User: The target is an ASCH domain-containing protein from Chloroflexota.

Target sequence: MTKANIARALSIRQPYAEQILRGTKKVEYRSKRTHIRERVYIYASKTPGPASVFAEMNARPGDFPVGVLVGTVKVVDCTGEAGDYEWHLAEPERLPEPLKPDSHPQPSWFFPFKKKPVE

Starting minibinder: NDEEIDRLLKRQIKELGKQAFAAFKVAQASRGEDRERAQQRYERIYKIWEDVSDEYFYRQYFKEKREAAAQ

This is the structural model for those sequences.
């Protein structure tokens, strides 16, 4: 069976991207609603999140991959209200090897591969 | 007006990206209290950049949905 076609990537700063892959981060907090309900790539942003979050993981900025697709996750729900939404994430999967996107990454959603079909 | 809003959001995304990267570089080069202030500024710009980008892509999603429904 071929794997489902994954079209979109969500940009996440480290170490939050690693937390998603480990399953310890199940909610992405945003001020805007999303109607996306599909498996998406996780793109690890080139600029990091706060050093304090790295320290909580006994890690340092630079310890985790950046500028690459690191895994996938399902967006399964979006709850809350204007200015305070929770994007619910489930079933994270780490890629066996990081993938470099074909397009310019964006700070939120983008299409990392230019419309390559999957059987 | 929708087209103008989308053009303005795309311009904002580009400018905010430049500002976020510049603020990150300042924080990287700073120490002590200056670094903490620079880091907070970087975080504020990044959040705005993320919010504007989320708004833009939310609008594109509904544009695609309307166009598909009209087919």
């Amino acid at each position: 069976m071929t794997k489902a076609n994954i079209a979109r990537a969500l940009s996440i700063r480290q170490p939050y991207a690693e937390q998603i892959l480990r399953g310890t981060k199940k909610v992405e907090y945003r001020s805007k609603r999303t109607h996306i309900r599909e498996r998406v790539y996780i793109y690890a942003s080139k600029t990091p999140g706060p050093a304090s979050v790295f320290a909580e993981m006994n890690a340092r900025p630079g310890d985790f991959p950046v500028g690459v697709l690191v895994g996938t996750v399902k967006v399964v729900d979006c709850t809350g209200e204007a200015g305070d939404y929770e994007w619910h994430l489930a079933e994270p999967e780490r890629l066996p090897e990081p993938l470099k996107p074909d397009s310019h990454p964006q700070p939120s959603w983008f299409f990392p591969f230019k419309k390559k079909p999957v059987e | 007006n929708d087209e103008e809003i989308d053009r303005l959001l795309k311009r904002q995304i580009k400018e905010l990206g430049k500002q976020a990267f510049a603020a990150f570089k300042v924080a990287q080069a700073s120490r002590g209290e200056d670094r903490e202030r620079a880091q907070q500024r970087y975080e504020r710009i990044y959040k705005i950049w993320e919010d504007v980008s989320d708004e833009y892509f939310y609008r594109q999603y509904f544009k695609e949905k309307r166009e598909a429904a009209a087919q």

Model: All structures and outcomes here are computed predictions, with no experimental check.

User: What would you expect if F57G+Y58D were applied to the binder?

Model: Expect stronger binding, probably. Binder F57 lies against target Q106, S108 and W109, whereas glycine only grazes target I36 and W109. Binder Y58 rests on target H35; aspartate keeps that contact, reaches target T34, and hydrogen bonds to H35's side chain and backbone. A better polar match may help, as may losing bulk at 57, but their effects cannot be separated. This variant becomes the incumbent, the design that subsequent mutations build on.

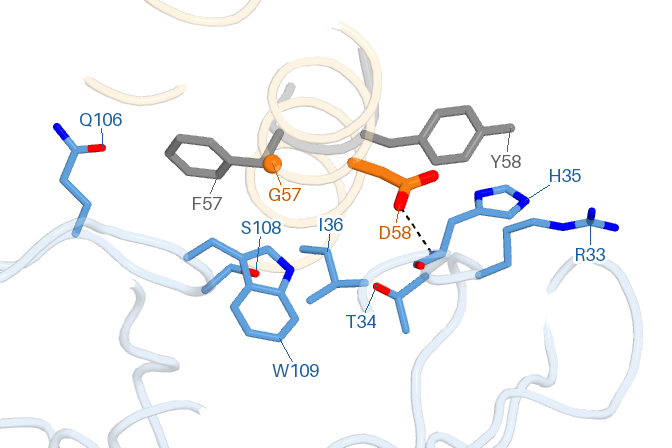
F57G+Y58D near target T34, H35, Q106 and W109, with old side chains gray, new ones orange and target residues blue. Throughout, dashed lines are the polar contacts of just the one model drawn; the text goes by what most predictions agree on, which may be fewer bonds.

User: Determine whether binding rises after F62L.

Model: Yes, predicted binding rises. Leucine sits against target H35 just as phenylalanine does, and binder Y61 gains a contact with target R8. The smaller hydrophobic side chain may let this end of the second helix settle more comfortably. F62L is carried forward.

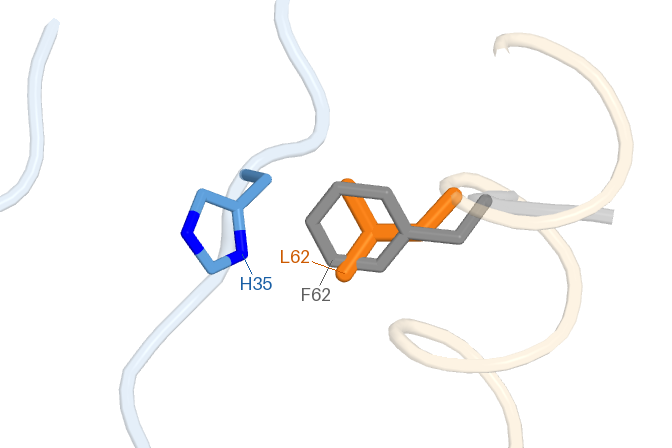
F62L beside target H35.

User: Any binding penalty from F24Y+Y46F?

Model: None predicted, and no bonus either. Either ring at binder position 24, on the first helix, covers target T47 and P48. Removing the hydroxyl at 46 loses contact with target P107 but leaves the ring against target R13. The rings seem to matter more than the hydroxyls, and the incumbent stays.

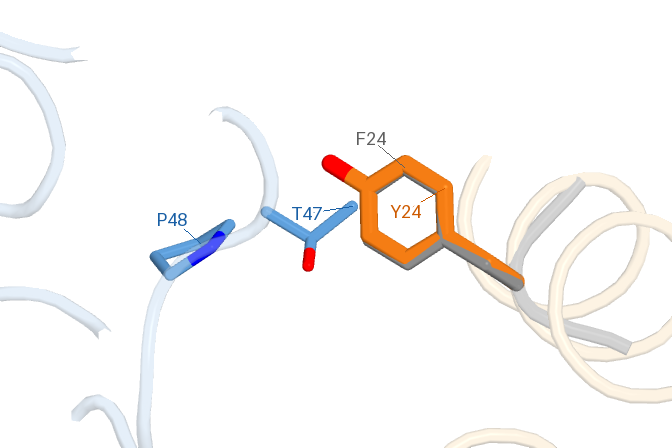
F24Y beside target T47 and P48.

User: What's the verdict on E50Q?

Model: Neutral. Predicted binding is unchanged. Binder E50 forms a salt bridge with target R30 but also sits near the negative target E28. Glutamine still touches R30 while giving up both attraction and repulsion, which may cancel. It is not kept.

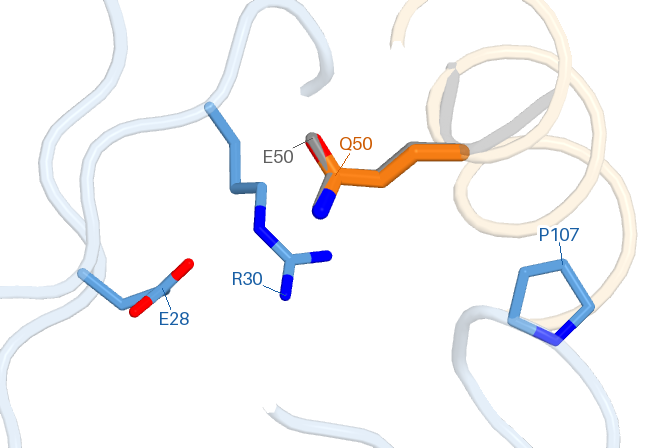
E50Q with target E28, R30 and P107.

User: Does K47Y+E55D+D58E+E64I render the binder less effective?

Model: Yes, it is predicted to bind less effectively. The shorter binder D55 loses the salt bridge to target K32, and uncharged I64 loses the one to target R8. Binder position 47 switches its hydrogen bond from target S31 to R13. Binder E58 hydrogen bonds to target T34 and H35, although binder L62 leaves H35. The lost charge pairs are a plausible cause, and the incumbent stands.

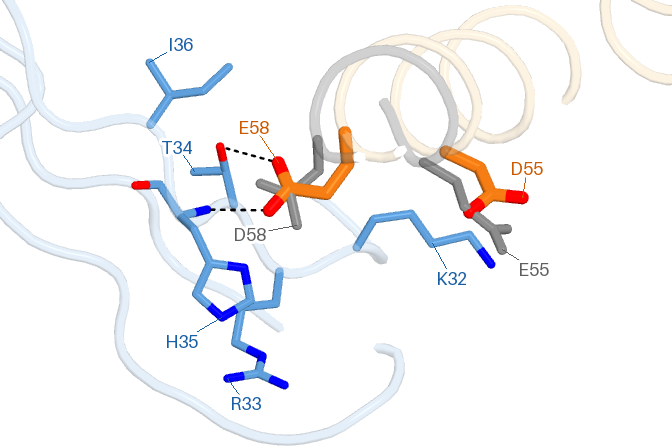
D58E and E55D near target K32, T34 and H35.

User: Can F24M+E43I+D58V+Y61W be regarded as beneficial for engaging the target?

Model: No, it is predicted to be highly detrimental and is discarded. The variant has no reliable placement on the target, so only the old contacts offer clues. Isoleucine cannot reproduce binder E43's salt bridge to target R13, nor valine binder D58's hydrogen bonds to target H35. Tryptophan also enlarges binder Y61 where it meets target R8, H35 and I36. No single mutation can be blamed.

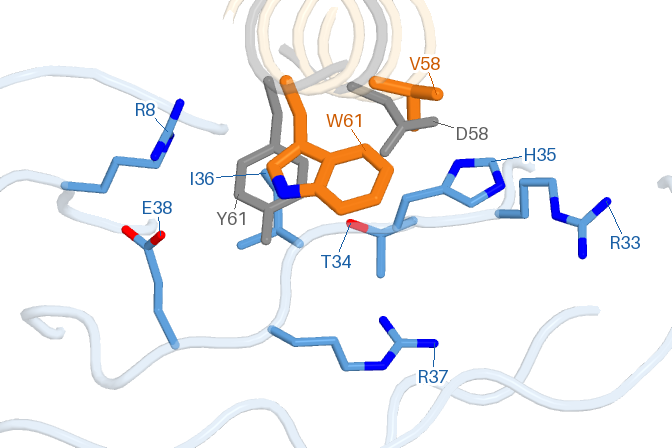
Y61W and D58V laid onto the incumbent's pose, near target R8, T34, H35 and I36.

User: What would you expect from Y46F+E50Q?

Model: Expect roughly unchanged binding. Binder F46 stays against target R13 without reaching P107, and binder Q50 touches target R30 without a salt bridge. Binder D58 adds a hydrogen bond to target T34, for no net benefit. The incumbent remains.

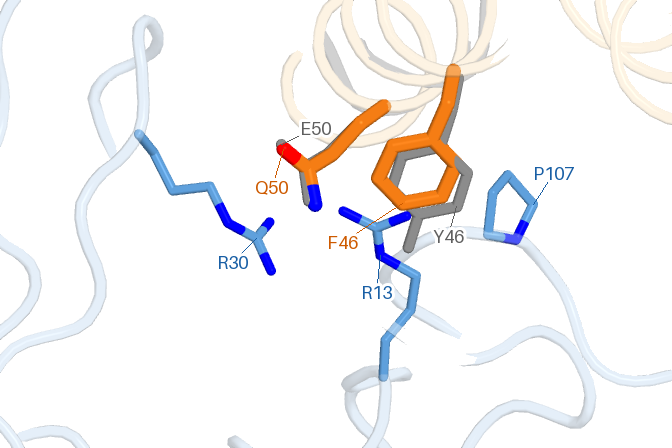
Y46F+E50Q with target R13, R30 and P107.

User: Determine whether binding rises after S53A.

Model: No, it stays flat in the prediction. Serine and alanine both fit against target P107, suggesting that this contact with a nonpolar ring has no need of a hydroxyl. The incumbent keeps serine.

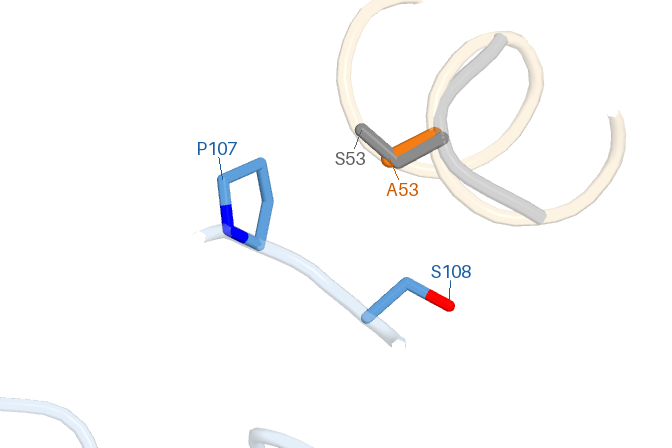
S53A beside target P107 and S108.

User: Any binding penalty from S53D+G57Y?

Model: Yes, a predicted penalty. Locally things look good: binder D53 hydrogen bonds to the backbone of target S108 and W109, and binder Y57 leans on W109, which glycine only skims. But binder F24 leaves target T47 and P48, and binder D54 fits less closely against target R30. The larger side chains may gain their contacts by pushing the rest of the binder out of place. Neither is kept.

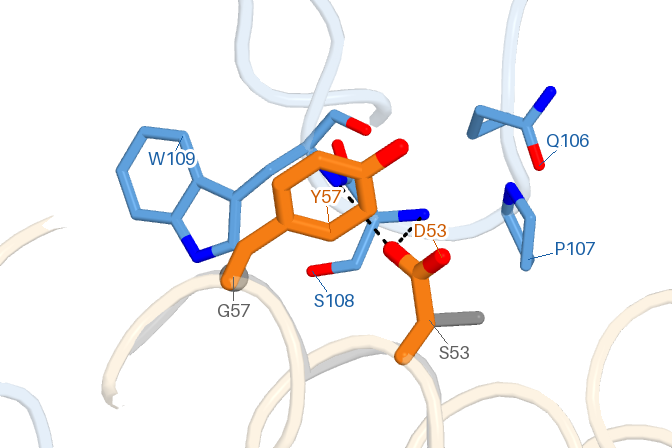
S53D+G57Y along target Q106, P107, S108 and W109.

User: What's the verdict on F24L+K47R+W49L+L62R?

Model: Neutral, with modelled binding unchanged. Binder L24 still reaches target T47, though not P48, while binder L49 and R62 retain target P107 and H35 respectively. Binder R47 loses the hydrogen bond to target S31 and approaches the likewise positive target R13. In possible compensation, binder D51 bonds to S31 and binder I13 meets P107. These positions appear tolerant, and the incumbent holds.

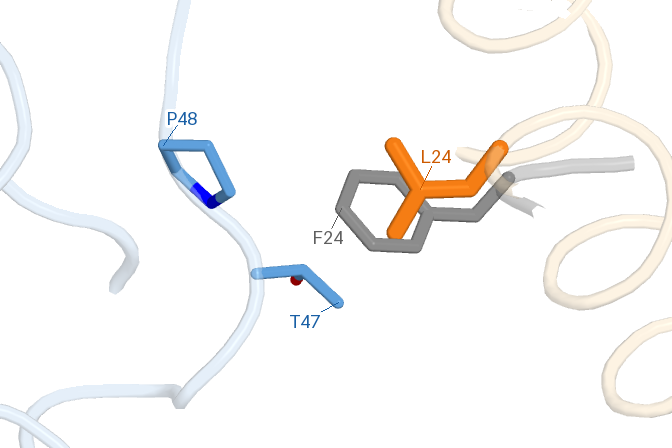
F24L beside target T47 and P48.

User: Does F24V+D51E+D54S+E64I make the binder less effective?

Model: Yes, far less effective by prediction. Binder S54 keeps aspartate's contacts with target K32, W87 and S108 but loses target R30, salt bridge included. Binder I64 gives up the bridge to target R8, and binder V24 has no lasting partner. Binder E51 takes over the hydrogen bond to target S31 from binder K47. Losing acids opposite the arginines is a likely cost, though not an isolated one. The variant is dropped.

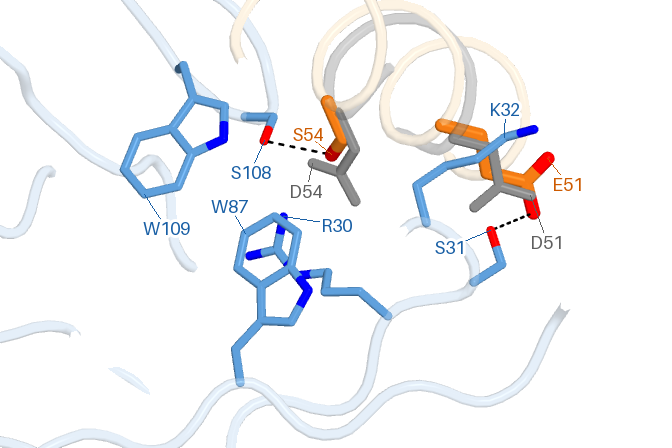
D54S and D51E among target R30, S31, K32, W87 and S108.

User: Can Y46F+E50K be regarded as beneficial?

Model: No, it is predicted to be inconsequential. Binder F46 again retains target R13. Binder K50 still lies along target R30, although a salt bridge has become a meeting of like charges. Nearby target E28 may offset this, which would explain why negative, neutral and positive side chains fare alike. The incumbent is unchanged.

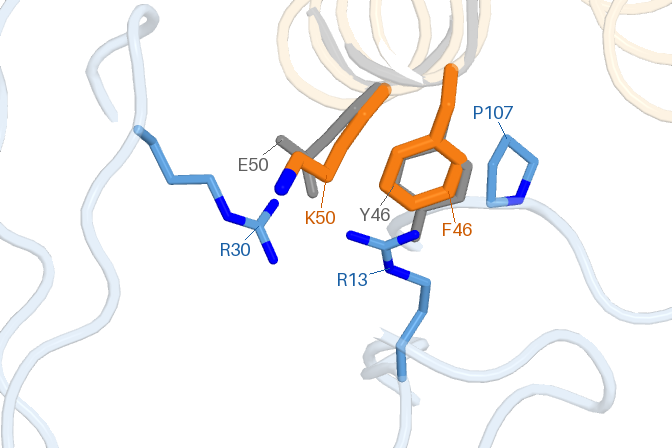
Y46F+E50K with target R13, R30 and P107.

User: What would you expect from Y46F alone?

Model: Expect about the same binding. The ring stays on target R13 and loses target P107, so tyrosine's extra reach apparently adds little. The variant is not adopted.

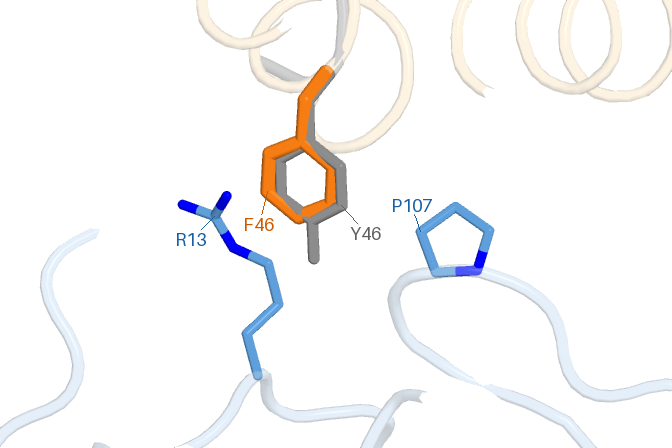
Y46F with target R13 and P107.

User: Determine whether binding rises after D51P.

Model: No, predicted binding falls sharply. Binder D51 rests against target K32, whereas proline has no stable contact. The binder shifts, and its K47 loses the hydrogen bond to target S31. Proline lacks the backbone NH that a helix needs, so it probably distorts the main binding helix. Aspartate stays.

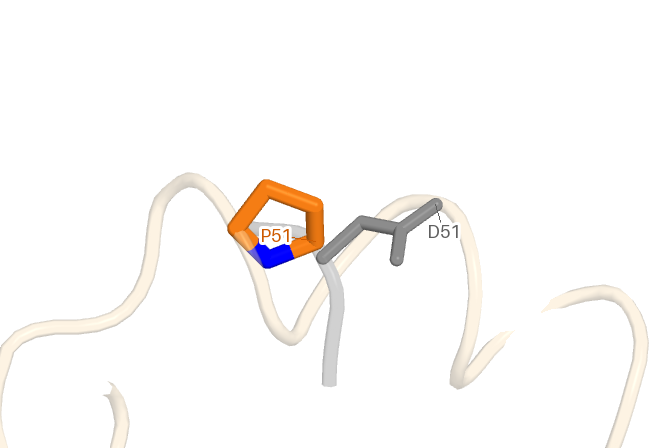
D51P, with the old binder laid onto the new pose and no target residue close enough to draw.

User: Any binding penalty from A27Y+Y42F+Y46F+S53A?

Model: None; it's a predicted bonus. Binder position 42 trades a hydrogen bond to target T47 for nonpolar contact with it, while position 27 has no consistent target partner before or after. Binder F46 keeps target R13 and binder A53 keeps target P107. Elsewhere, binder I13 reaches P107 and binder D58 hydrogen bonds to target T34. Since Y46F and S53A are each neutral alone, the gain may come from A27Y, Y42F or the combination; the contacts don't settle which. All four enter the incumbent.

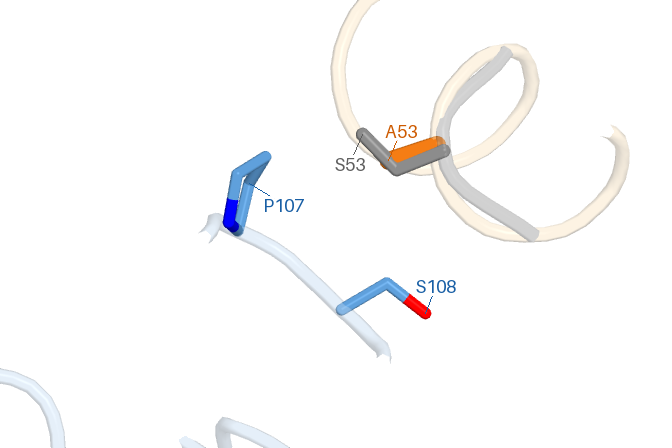
S53A beside target P107 and S108.

User: What's the verdict on F24Y+E43G+D54G+L62M?

Model: Unfavourable, with much weaker predicted binding. Binder G43 loses the salt bridge to target R13. Binder G54 abandons target R30, K32 and W87 and only brushes S108 and W109. Binder Y24 loosens from target T47 and P48, while binder M62 retains target H35. The glycines are the likeliest culprits, since they remove acids and can destabilize a helix. The incumbent stays.

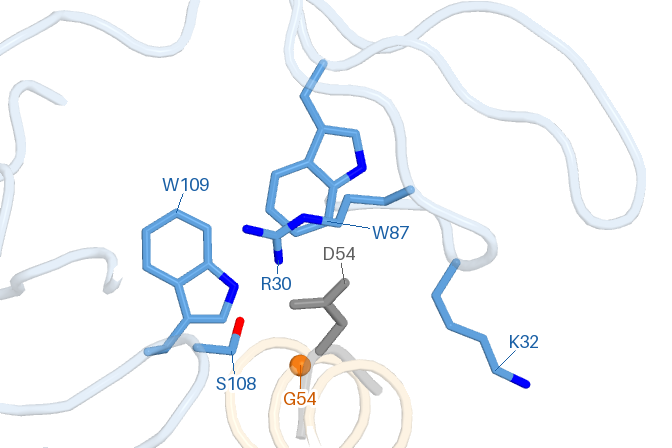
D54G among target R30, K32, W87, S108 and W109.

User: Does F46Y+D54L+Y61A+E64Q render the binder less effective?

Model: Yes, much less effective in the prediction. Binder L54 nestles among target R30, W87, S108 and W109 but cannot form a salt bridge. Binder A61 retains target I36 while losing R8 and H35, and binder Q64 reduces the bridge with target R8 to a hydrogen bond. Binder Y46 adds contact with target T47. New contacts seemingly cannot replace the lost charges and the ring at 61, and the variant is set aside.

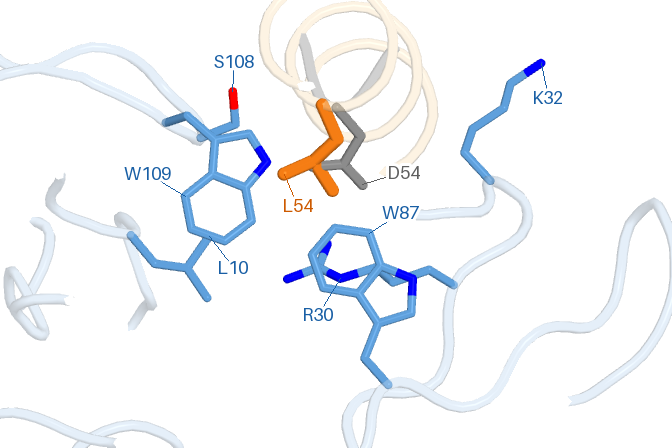
D54L among target R30, K32, W87, S108 and W109.

User: Can F24M be regarded as beneficial?

Model: No, its computed effect is negligible. Methionine only skims target T47 and P48, where phenylalanine sits closely, so a snug fit there appears dispensable. This also suggests F24M alone does not explain the earlier loss with E43I, D58V and Y61W. Phenylalanine stays.

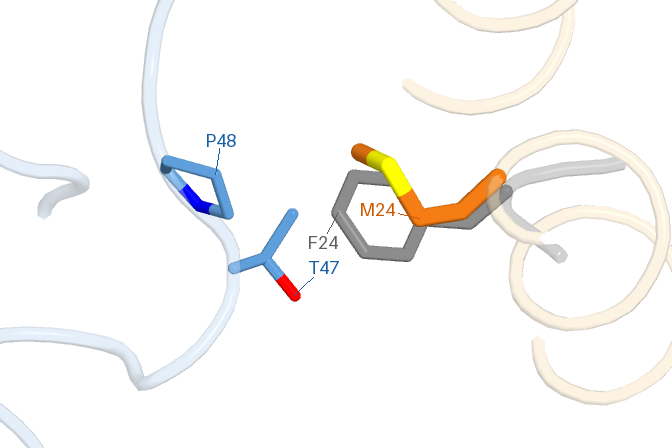
F24M beside target T47 and P48.

User: What would you expect from E50D+A53I+E55V+D58L?

Model: Expect much weaker binding, likely. No dependable bound arrangement emerges, so any explanation is tentative. Valine cannot make binder E55's salt bridge to target K32, and leucine cannot make binder D58's hydrogen bonds to target T34 and H35. Isoleucine may crowd target P107, while E50D shortens the acid facing target R30. The incumbent is retained.

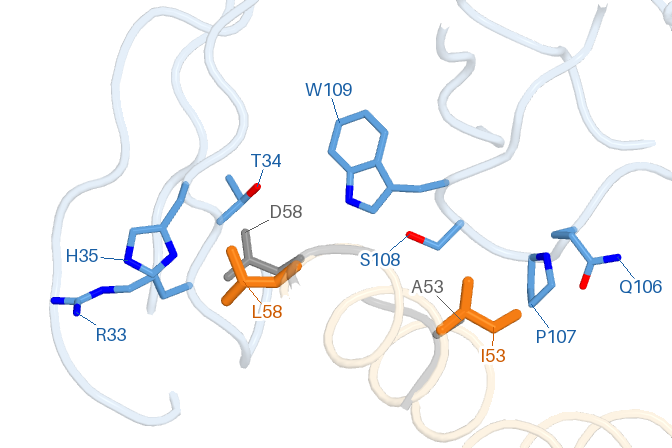
D58L and A53I laid onto the incumbent's pose, near target T34, H35, P107 and S108.

User: Which design is best overall?

Model: The one carrying A27Y+Y42F+Y46F+S53A+F57G+Y58D+F62L, which is predicted to bind far better than the start, with a confidently modelled interface.

Final sequence: NDEEIDRLLKRQIKELGKQAFAAFKVYQASRGEDRERAQQRFERIFKIWEDVADEYGDRQYLKEKREAAAQ

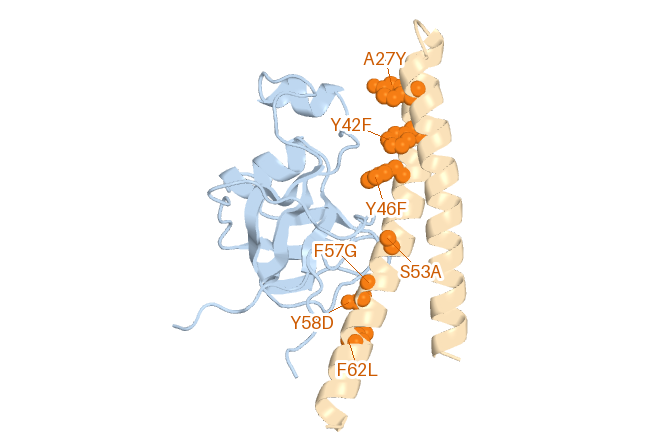
The final complex, with the target pale blue, the binder pale orange and side chains that differ from the start as orange spheres.

User: What does this target want from a binder?

Model: The predictions favour a helix that presents acids to the target's basic and polar surface. Binder D54 pairs with target R30 and hydrogen bonds to S108, while binder D58 bonds to target T34 and H35. Binder E43, E55 and E64 pair with target R13, K32 and R8 respectively. Every variant replacing any of these acids fares worse, though always alongside other mutations, so their individual weights are uncertain. Charge at binder position 50 seems to matter little.

Around the acids, the favoured design places rings at 42 and 46 against target T47 and R13, tyrosine at 61 across target R8, H35 and I36, and leucine rather than phenylalanine at 62. Small side chains at 53 and 57 appear to suit the target loop from P107 to W109, while binder positions 24, 47 and 49 accept some variety. The predictions argue against adding bulk at 53 and 57 together, swapping the key acids for glycine or hydrophobic residues, and putting proline in the middle of the binding helix.